Sequence variants of a minibinder against an archaeal nucleotidyltransferase domain

The target is a nucleotidyltransferase domain-containing protein from Euryarchaeota, and the sequence used here may be one domain of it. Its binding site combines an alanine-rich helical surface, an exposed strand and acidic loops.

Target sequence: MFDDTNILSGVSFTLLRFLGRHYRDGYYVRELARLLEIGVGSASVSLARLADAGLVHREERGRLVIYQAAMESPLLREVKVCATLIELNPLILRLRGDGVMRAILFGSAATGDDTHESDIDLLIETDDARAVAACIASAQAGLDREISPLILTPREFRSLKIADPALYERICAGKVLIEEEP

Starting minibinder: SPVILGSAVFEFEGRIYTATFYADGDRLVIVFKSMDGVPIDDDLRRRLYDEVYRAYSRTVRKVEREVRELAQ

Backbone model:
């Protein structure tokens, strides 16, 4: 039997999203069950499965077991990126409908190194900065984390390579969410 | 030269503004821009400053930490 997609079940995904965004801390099963409002049995089974898959670390501490994100796992980091993209999807659809030419997710959220306190860094290339700003301000109310947008015209984005080459390279290494040809 | 640390977009009193956060040496500098073409006088700037510190406290704490790290 082959079932790698079970790590994306509702309980498993909820556990990975939380542990991944709190990766500096370890948690007992009862803590996770309480914080995430899931059954202790379901949490225990899922955490064991996730540990077997190498997505979380399991450490015995006395009579209890502590679980913590396995941040060395590329798969865990991609689950974290996916969780961020799910949260951003309504905004991205709105921006595409508004004729945005390029949108790039960059920084820690694009690499899966983010925490629950991290900003979501977005580059947005547009000729209509006012429309984009209004769209982001409206979307912010539905997000737990803050968006940190760089809203640039095509000319400003091209100029960024000279003005701040380190930032430009970080942006260009990011995850492209919108790319429209004229 | 100032280093861009991040930004915020927000609605205040029915209008849209951006705040860009810069490190200038050991200081955090916040530059506001009106997306509605409203002039930003000293009183409005002070109120925008207060709003950013109130509503974007996580971002402000992050960029303040980054300023300190850059100053070392």
């Amino acid at each position: 039997m082959f079932d790698d997609t079970n790590i994306l079940s509702g309980v498993s995904f909820t556990l990975l999203r939380f542990l991944g965004r709190h990766y500096r801390d370890g948690y007992y099963v009862r803590e996770l069950a309480r914080l995430l409002e899931i059954g202790v049995g379901s949490a225990s089974v899922s955490l064991a499965r996730l540990a077997d898959a190498g997505l979380v670390h399991r450490e015995e501490r006395g009579r209890l077991v502590i679980y913590q994100a396995a941040m060395e796992s590329p798969l865990l980091r991609e689950v974290k990126v996916c969780a961020t993209l799910i949260e951003l999807n309504p905004l991205i659809l709105r921006l595409r409908g508004d004729g945005v030419m390029r949108a790039i997710l960059f920084g820690s959220a694009a690499t899966g190194d983010d925490t629950h306190e991290s900003d979501i860094d977005l580059l947005i290339e547009t000729d209509d900065a006012r429309a984009v700003a209004a769209c982001i301000a409206s979307a912010q109310a539905g997000l737990d984390r803050e968006i940190s947008p760089l809203i640039l015209t095509p000319r400003e984005f091209r100029s960024l390579k000279i003005a701040d080459p380190a930032l430009y390279e970080r942006i260009c290494a990011g995850k492209v969410l919108i790319e429209e040809e004229p | 030269s100032p280093v861009i640390l991040g930004s915020a977009v927000f609605e205040f009193e029915g209008r849209i503004y951006t705040a860009t956060f810069y490190a200038d040496g050991d200081r955090l500098v916040i530059v506001f821009k009106s997306m509605d073409g409203v002039p930003i006088d000293d009183d409005l700037r002070r109120r925008l400053y207060d709003e950013v510190y109130r509503a974007y406290s996580r971002t402000v704490r992050k960029v303040e930490r980054e300023v300190r790290e850059l100053a070392q």

The helical surface includes target Ala133, Ala134 and Ala137, the strand carries Ser148 and Pro149, and acidic groups come from Glu117, Asp119, Asp121 and Glu146. The binder has 72 residues, so every higher number belongs to the target. All structures and outcomes here come from computation, not measurement. Each candidate mutates the running best, initially the starting design, and is compared with it.

The first candidate carries p.Asp36Gln in a binder loop, and predicted affinity falls. Asp36 forms a salt bridge with target Arg130, which neutral glutamine cannot reproduce. Losing that charge pair is a plausible cause, although the variant cannot be placed reliably on the target.

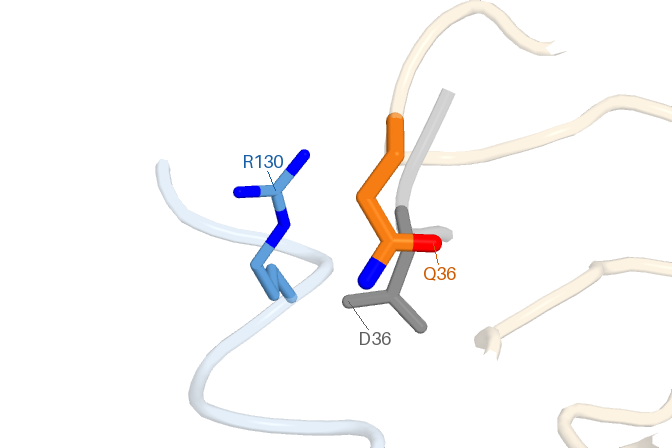
The p.Asp36Gln mutation beside target Arg130, with the old side chain gray, the new one orange and target residues blue. Each close-up shows one of several predicted models, with close polar atoms joined by dashes; the text follows the consensus of the predictions, so the two can differ.

With p.Ser7Phe in the binder's first strand, predicted binding is reduced. Ser7 hydrogen-bonds through its backbone to target Ser148 and also bonds to the backbone of Pro149. The new arrangement is uncertain, but a phenyl ring may crowd these closely approaching strands.

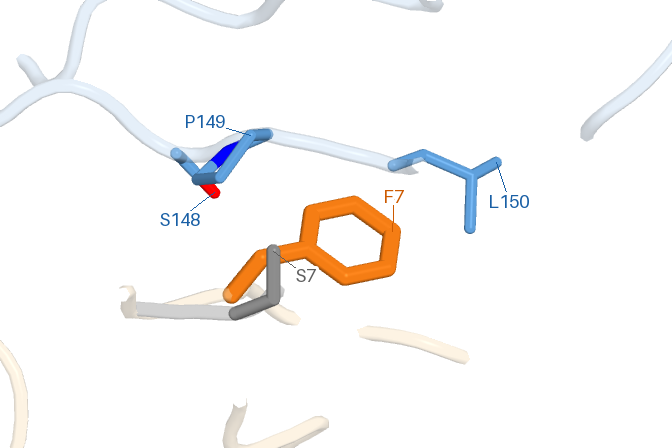
The p.Ser7Phe mutation with target Ser148, Pro149 and Leu150.

Pairing p.Ser7Gly with p.Ser57Pro in the second helix makes predicted affinity rise sharply, and both enter the running best. Gly7 keeps the backbone bond to target Ser148, while Pro57, like serine, only grazes Glu146. Binder Tyr56 gains contact with Gln140, and Arg58 gains packing and a backbone hydrogen bond with Glu146. Glycine may allow a closer fit and proline may steady the start of the helix, but their contributions cannot be separated.

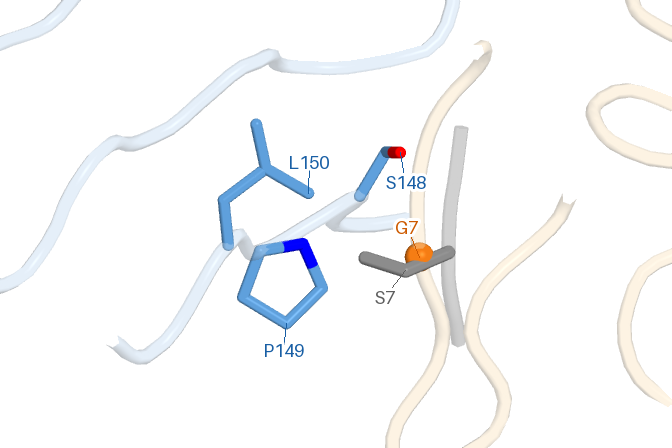
The p.Ser7Gly mutation with target Ser148, Pro149 and Leu150.

Further along the first strand, p.Val9Tyr is predicted to destabilize the complex greatly. Val9 nestles among target Ala133, Ile136, Ala137 and Pro149. Tyrosine yields no dependable model, probably because its large, polar-tipped ring overfills this hydrophobic space.

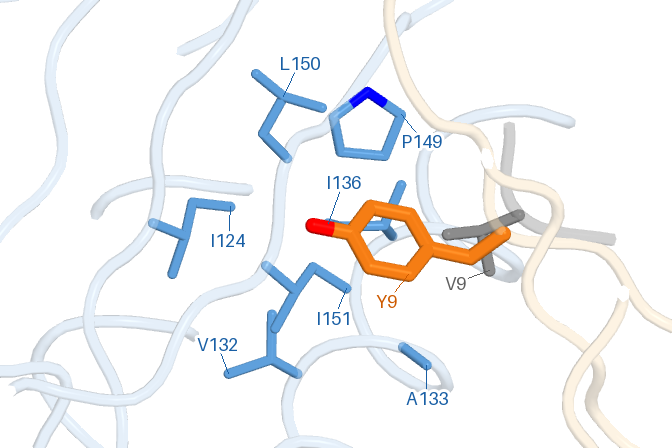
The p.Val9Tyr variant laid onto the earlier pose, near target Ala133, Ile136 and Pro149.

A candidate combining p.Arg58Val and p.Thr59Asp in the second helix underperforms badly in silico. Arg58 ordinarily forms a salt bridge with target Glu117 and hydrogen-bonds to Asp144 and Glu146, while Thr59 bonds to Asp119 and Glu146. The new contacts are unresolved, but removing a positive charge and adding a negative one likely suits these acidic loops poorly.

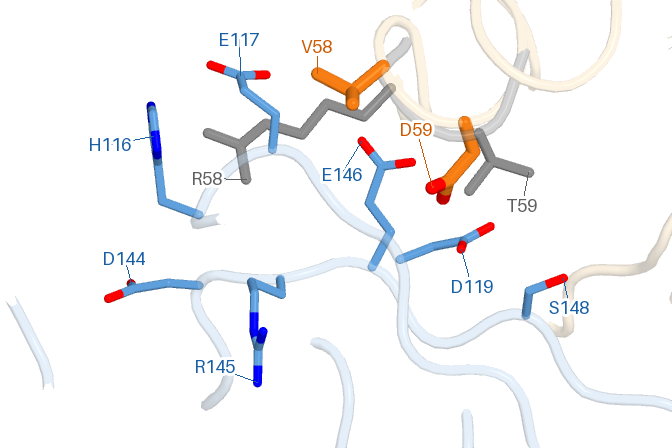
The p.Arg58Val and p.Thr59Asp variant laid onto the earlier pose, near target Glu117, Asp119 and Glu146.

When p.Met35Ile and p.Lys62Ile are combined, predicted affinity falls steeply and the binder's placement becomes uncertain. Loop residue Met35 lies across target Ala129, Arg130 and Ala133, and helical Lys62 forms salt bridges with Asp119 and Asp121. Isoleucine lacks both methionine's flexible reach and lysine's charge, so either loss could be responsible.

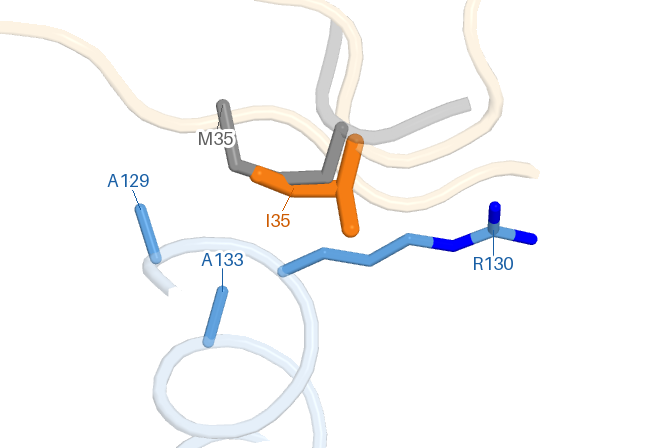
The p.Met35Ile mutation with target Ala129, Arg130 and Ala133.

For p.Ile16Ala with p.Tyr56Phe, predicted binding is greatly reduced. Ile16, in the second strand, covers target Ala133 and Ala134, and loop residue Tyr56 rests against Gln140 and Glu146. One mutation trims hydrophobic surface and the other removes a hydroxyl. This candidate gives no trustworthy structure and cannot show which matters.

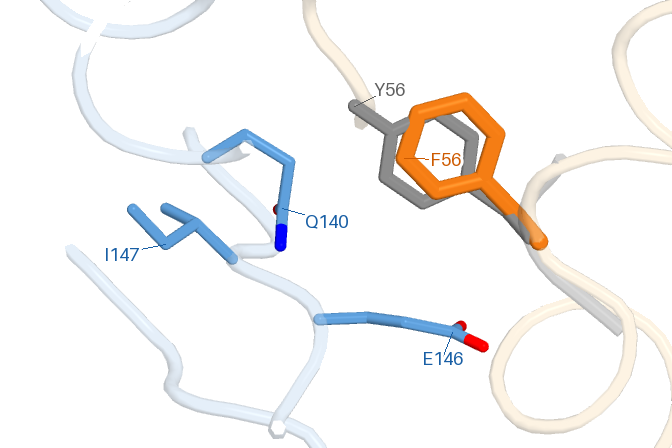
The p.Tyr56Phe mutation laid onto the earlier pose, near target Gln140, Glu146 and Ile147.

The first-strand mutations p.Ile4Val and p.Ala8Met are together predicted to destabilize the complex severely. Ile4 meets target Leu150 and Leu167, whereas Ala8 only brushes Ile147 and Pro149. Valine may fall short of the leucines, or methionine may lack room; the modelled complex is too uncertain to say.

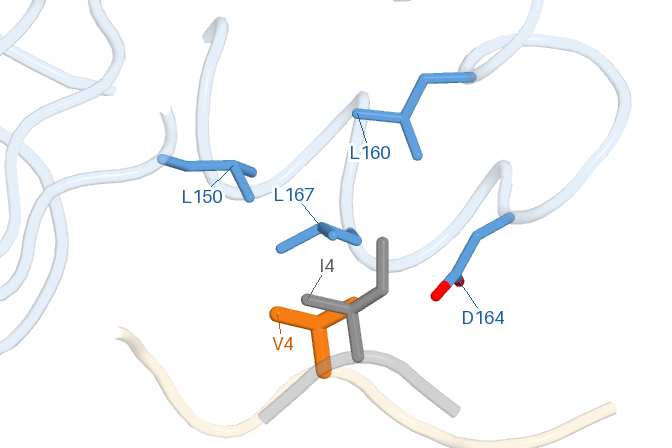
The p.Ile4Val mutation with target Leu150, Leu160, Asp164 and Leu167.

With p.Gly7His and p.Ile16Trp, predicted affinity falls a long way. Bulky rings now occupy both the position bonded to target Ser148 and the one covering Ala133 and Ala134. No clear binding mode emerges. Crowding at position 7 would agree with the earlier phenylalanine result, though tryptophan may contribute too.

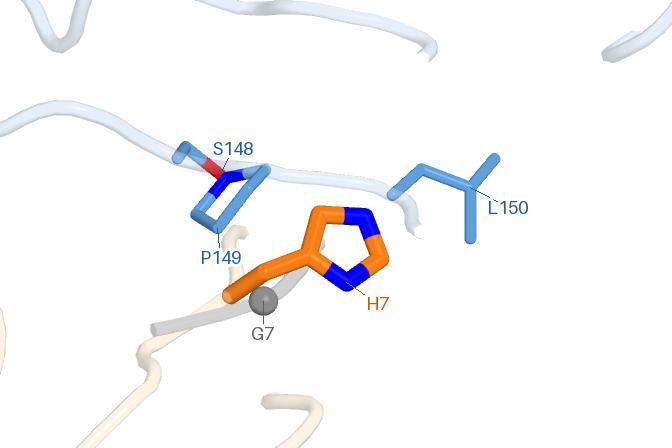
The p.Gly7His mutation with target Ser148, Pro149 and Leu150.

The single mutation p.Tyr56Leu underperforms by a wide margin in silico. Where tyrosine lies against target Gln140 and Glu146, leucine hardly reaches Glu146. Binder Arg58 and Thr59 also lose their backbone hydrogen bonds to Glu146, suggesting that position 56 influences how the adjoining helix sits.

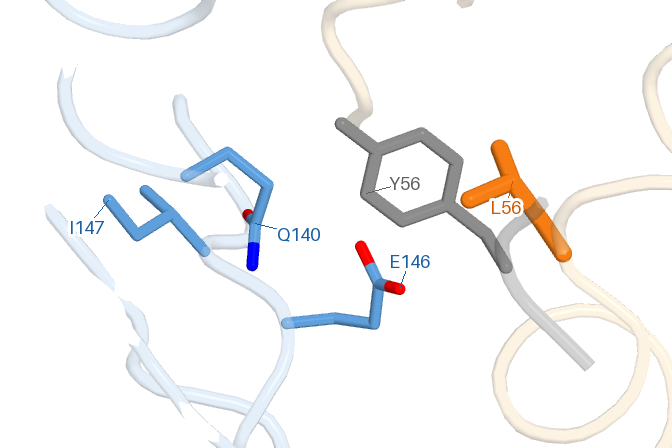
The p.Tyr56Leu mutation with target Gln140, Glu146 and Ile147.

Combining p.Ile16Phe with p.Tyr56Ala leaves predicted binding essentially unchanged, and neither is kept. Phe16 covers target Ala134 and Ala137 instead of Ala133 and Ala134, and Ala56 touches Glu146 but not Gln140. Meanwhile, binder Val9 gains a backbone hydrogen bond to Gln140, and Arg58 reaches Ser118 and Asp119, perhaps in compensation.

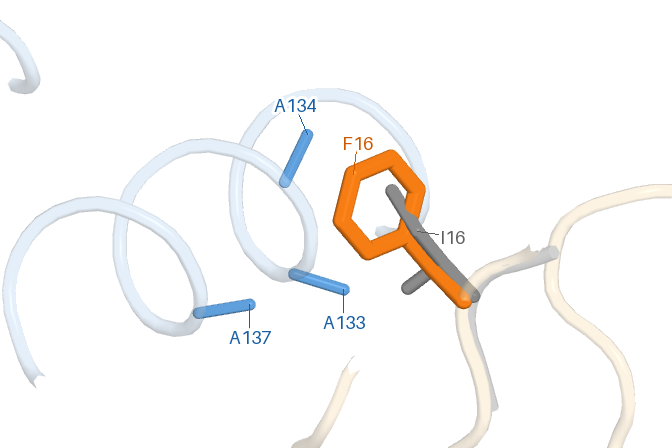
The p.Ile16Phe mutation with target Ala133, Ala134 and Ala137.

When p.Ile16Phe is made alone, predicted affinity falls sharply. Phe16 again meets target Ala134 and Ala137, so its own contacts do not explain the difference. Because the previous candidate differs only by Ala56, that smaller residue may let the binder shift to accommodate the ring.

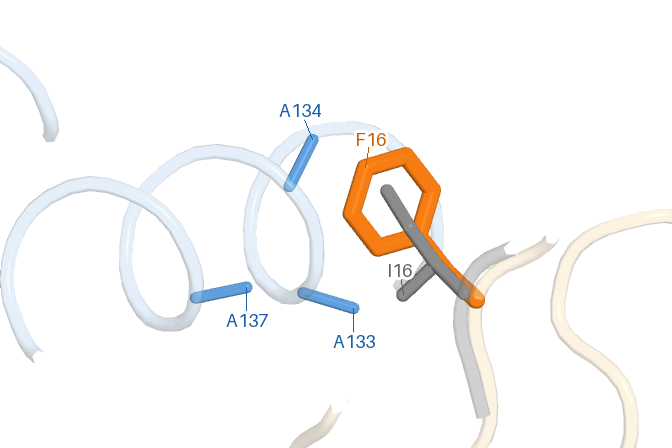
The p.Ile16Phe mutation beside target Ala133, Ala134 and Ala137.

Back in the first strand, p.Ala8Lys greatly reduces predicted binding. Ala8 makes only glancing contact with target Ile147 and Pro149, yet the lysine variant has no convincing docked arrangement. Alongside the methionine candidate, this suggests little room for a long side chain.

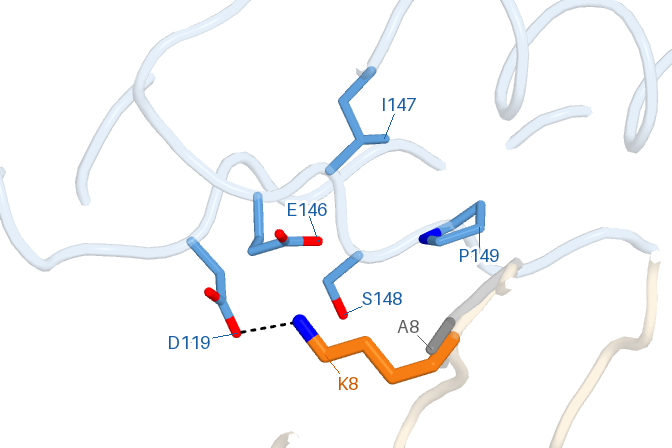
The p.Ala8Lys mutation with target Asp119, Glu146, Ile147, Ser148 and Pro149.

The candidate carrying p.Glu11Ile and p.Tyr56Phe outperforms the running best in silico and replaces it. Glu11, in the first strand, has no consistent target partner, whereas Ile11 settles against Ala137. Phe56 keeps tyrosine's contacts with Gln140 and Glu146. The added hydrophobic contact is a plausible source of the gain, although neither mutation is tested alone.

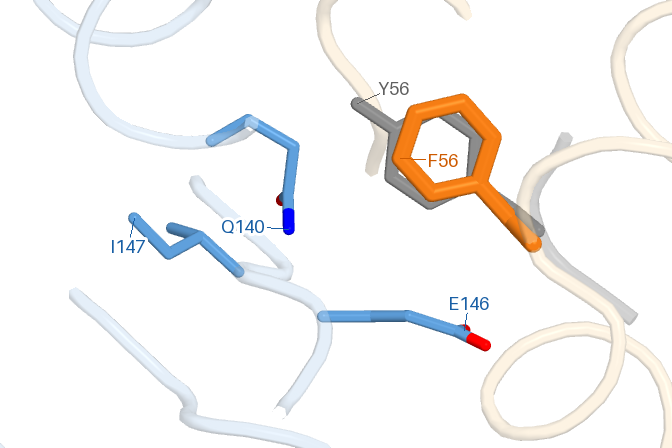
The p.Tyr56Phe mutation with target Gln140, Glu146 and Ile147.

Adding p.Val9Ile and p.Ile16Tyr is predicted to destabilize the complex heavily. Val9 and Ile16 both press against the target helix around Ala133, and both replacements are larger. Overpacking is a reasonable inference, but the variant's geometry is unreliable and neither mutation can be singled out.

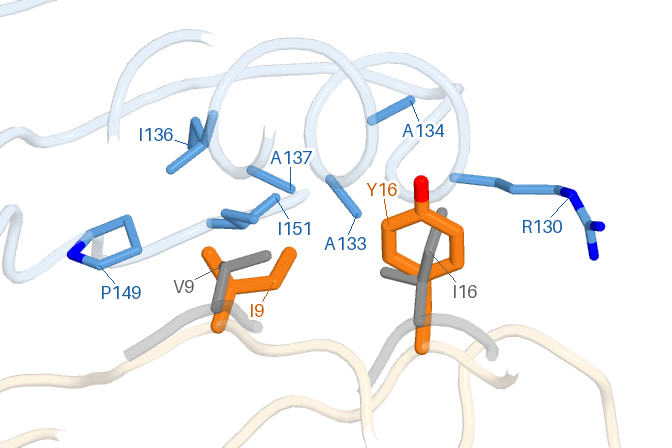
The p.Val9Ile and p.Ile16Tyr mutations with target Ala133, Ala134, Ile136, Ala137 and Pro149.

With p.Met35Gln and p.Thr59Arg, predicted affinity holds about level, so the running best stands. Gln35 retains methionine's contacts and adds a hydrogen bond to the backbone of target Arg130. Arg59 trades threonine's hydrogen bonds to Asp119 and Glu146 for salt bridges. Losses elsewhere may offset this: binder Val9 leaves Pro149, Phe56 leaves Gln140, and Arg58 loses its bond to His116.

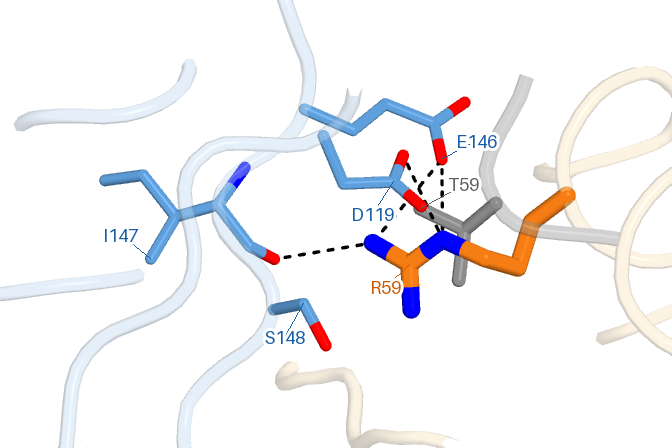
The p.Thr59Arg mutation with target Asp119, Glu146, Ile147 and Ser148.

After the charge reversal p.Arg58Asp, predicted binding is drastically reduced. Arginine engages target His116, Glu117 and Glu146, whereas aspartate holds no lasting contact. The salt bridge from binder Arg61 to Glu117 also disappears. Repulsion from the acidic loops and shorter reach are likely causes.

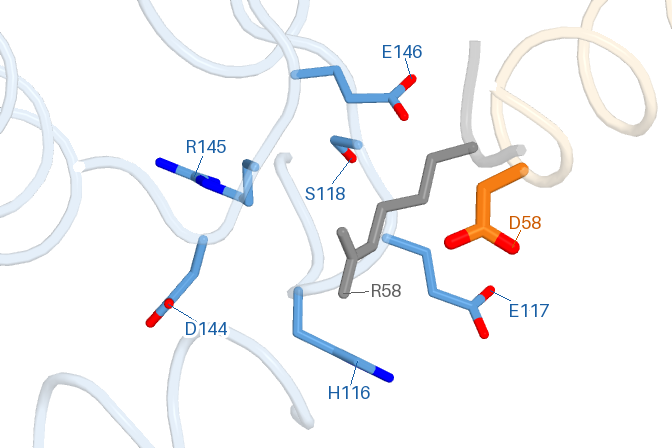
The p.Arg58Asp mutation with target His116, Glu117, Asp144 and Glu146.

One helical turn along, p.Lys62Arg improves predicted binding and joins the running best. Arg62 preserves lysine's salt bridges to target Asp119 and Asp121 and adds a hydrogen bond to Ser148. Binder Arg58 gains contact with Ser118, while Phe56 loses Gln140. Arginine's broad guanidinium group probably helps by serving several partners at once.

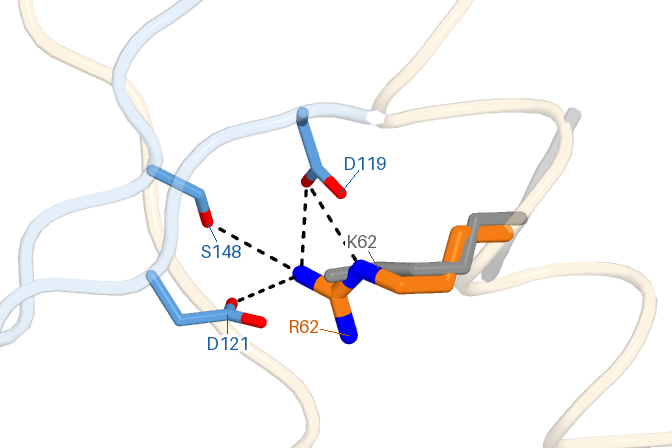
The p.Lys62Arg mutation with target Asp119, Asp121 and Ser148.

The best design overall carries p.Ser7Gly, p.Glu11Ile, p.Tyr56Phe, p.Ser57Pro and p.Lys62Arg. It far outperforms the start in silico, and its interface is modelled with confidence.

Final sequence: SPVILGGAVFIFEGRIYTATFYADGDRLVIVFKSMDGVPIDDDLRRRLYDEVYRAFPRTVRRVEREVRELAQ

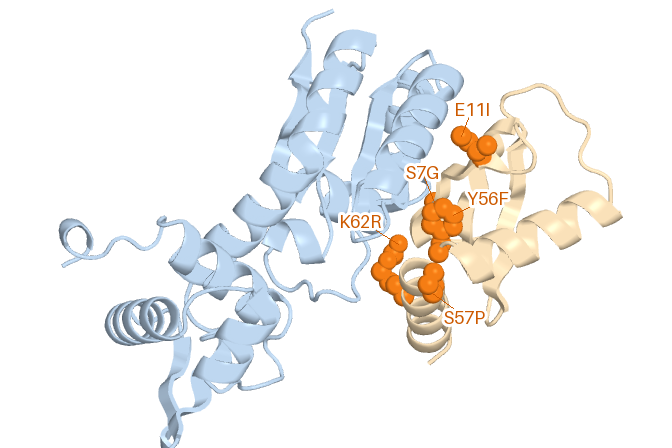
The whole final complex, with the target pale blue, the binder pale orange and side chains that differ from the start as orange spheres.

Along the target's strand, the predictions favor small binder residues: glycine at 7, bonded through its backbone to Ser148, and alanine at 8. Against the alanine-rich helix they favor compact hydrophobic side chains, Val9, Ile11 and Ile16, while Ile4 covers target Leu150 and Leu167. Near target Arg130, they favor a negative charge at 36 and a long, flexible side chain at 35.

For the acidic loops, the predictions favor a positively charged binder helix bearing Arg58, Arg61 and Arg62, with a hydrogen-bond donor at 59 and Phe56 and Pro57 leading into it. They argue against bulky residues at 7, 8 and 9, leucine at 56 and acidic residues facing those loops. Aromatic residues at 16 are also best avoided, since the only one tolerated comes with alanine at 56.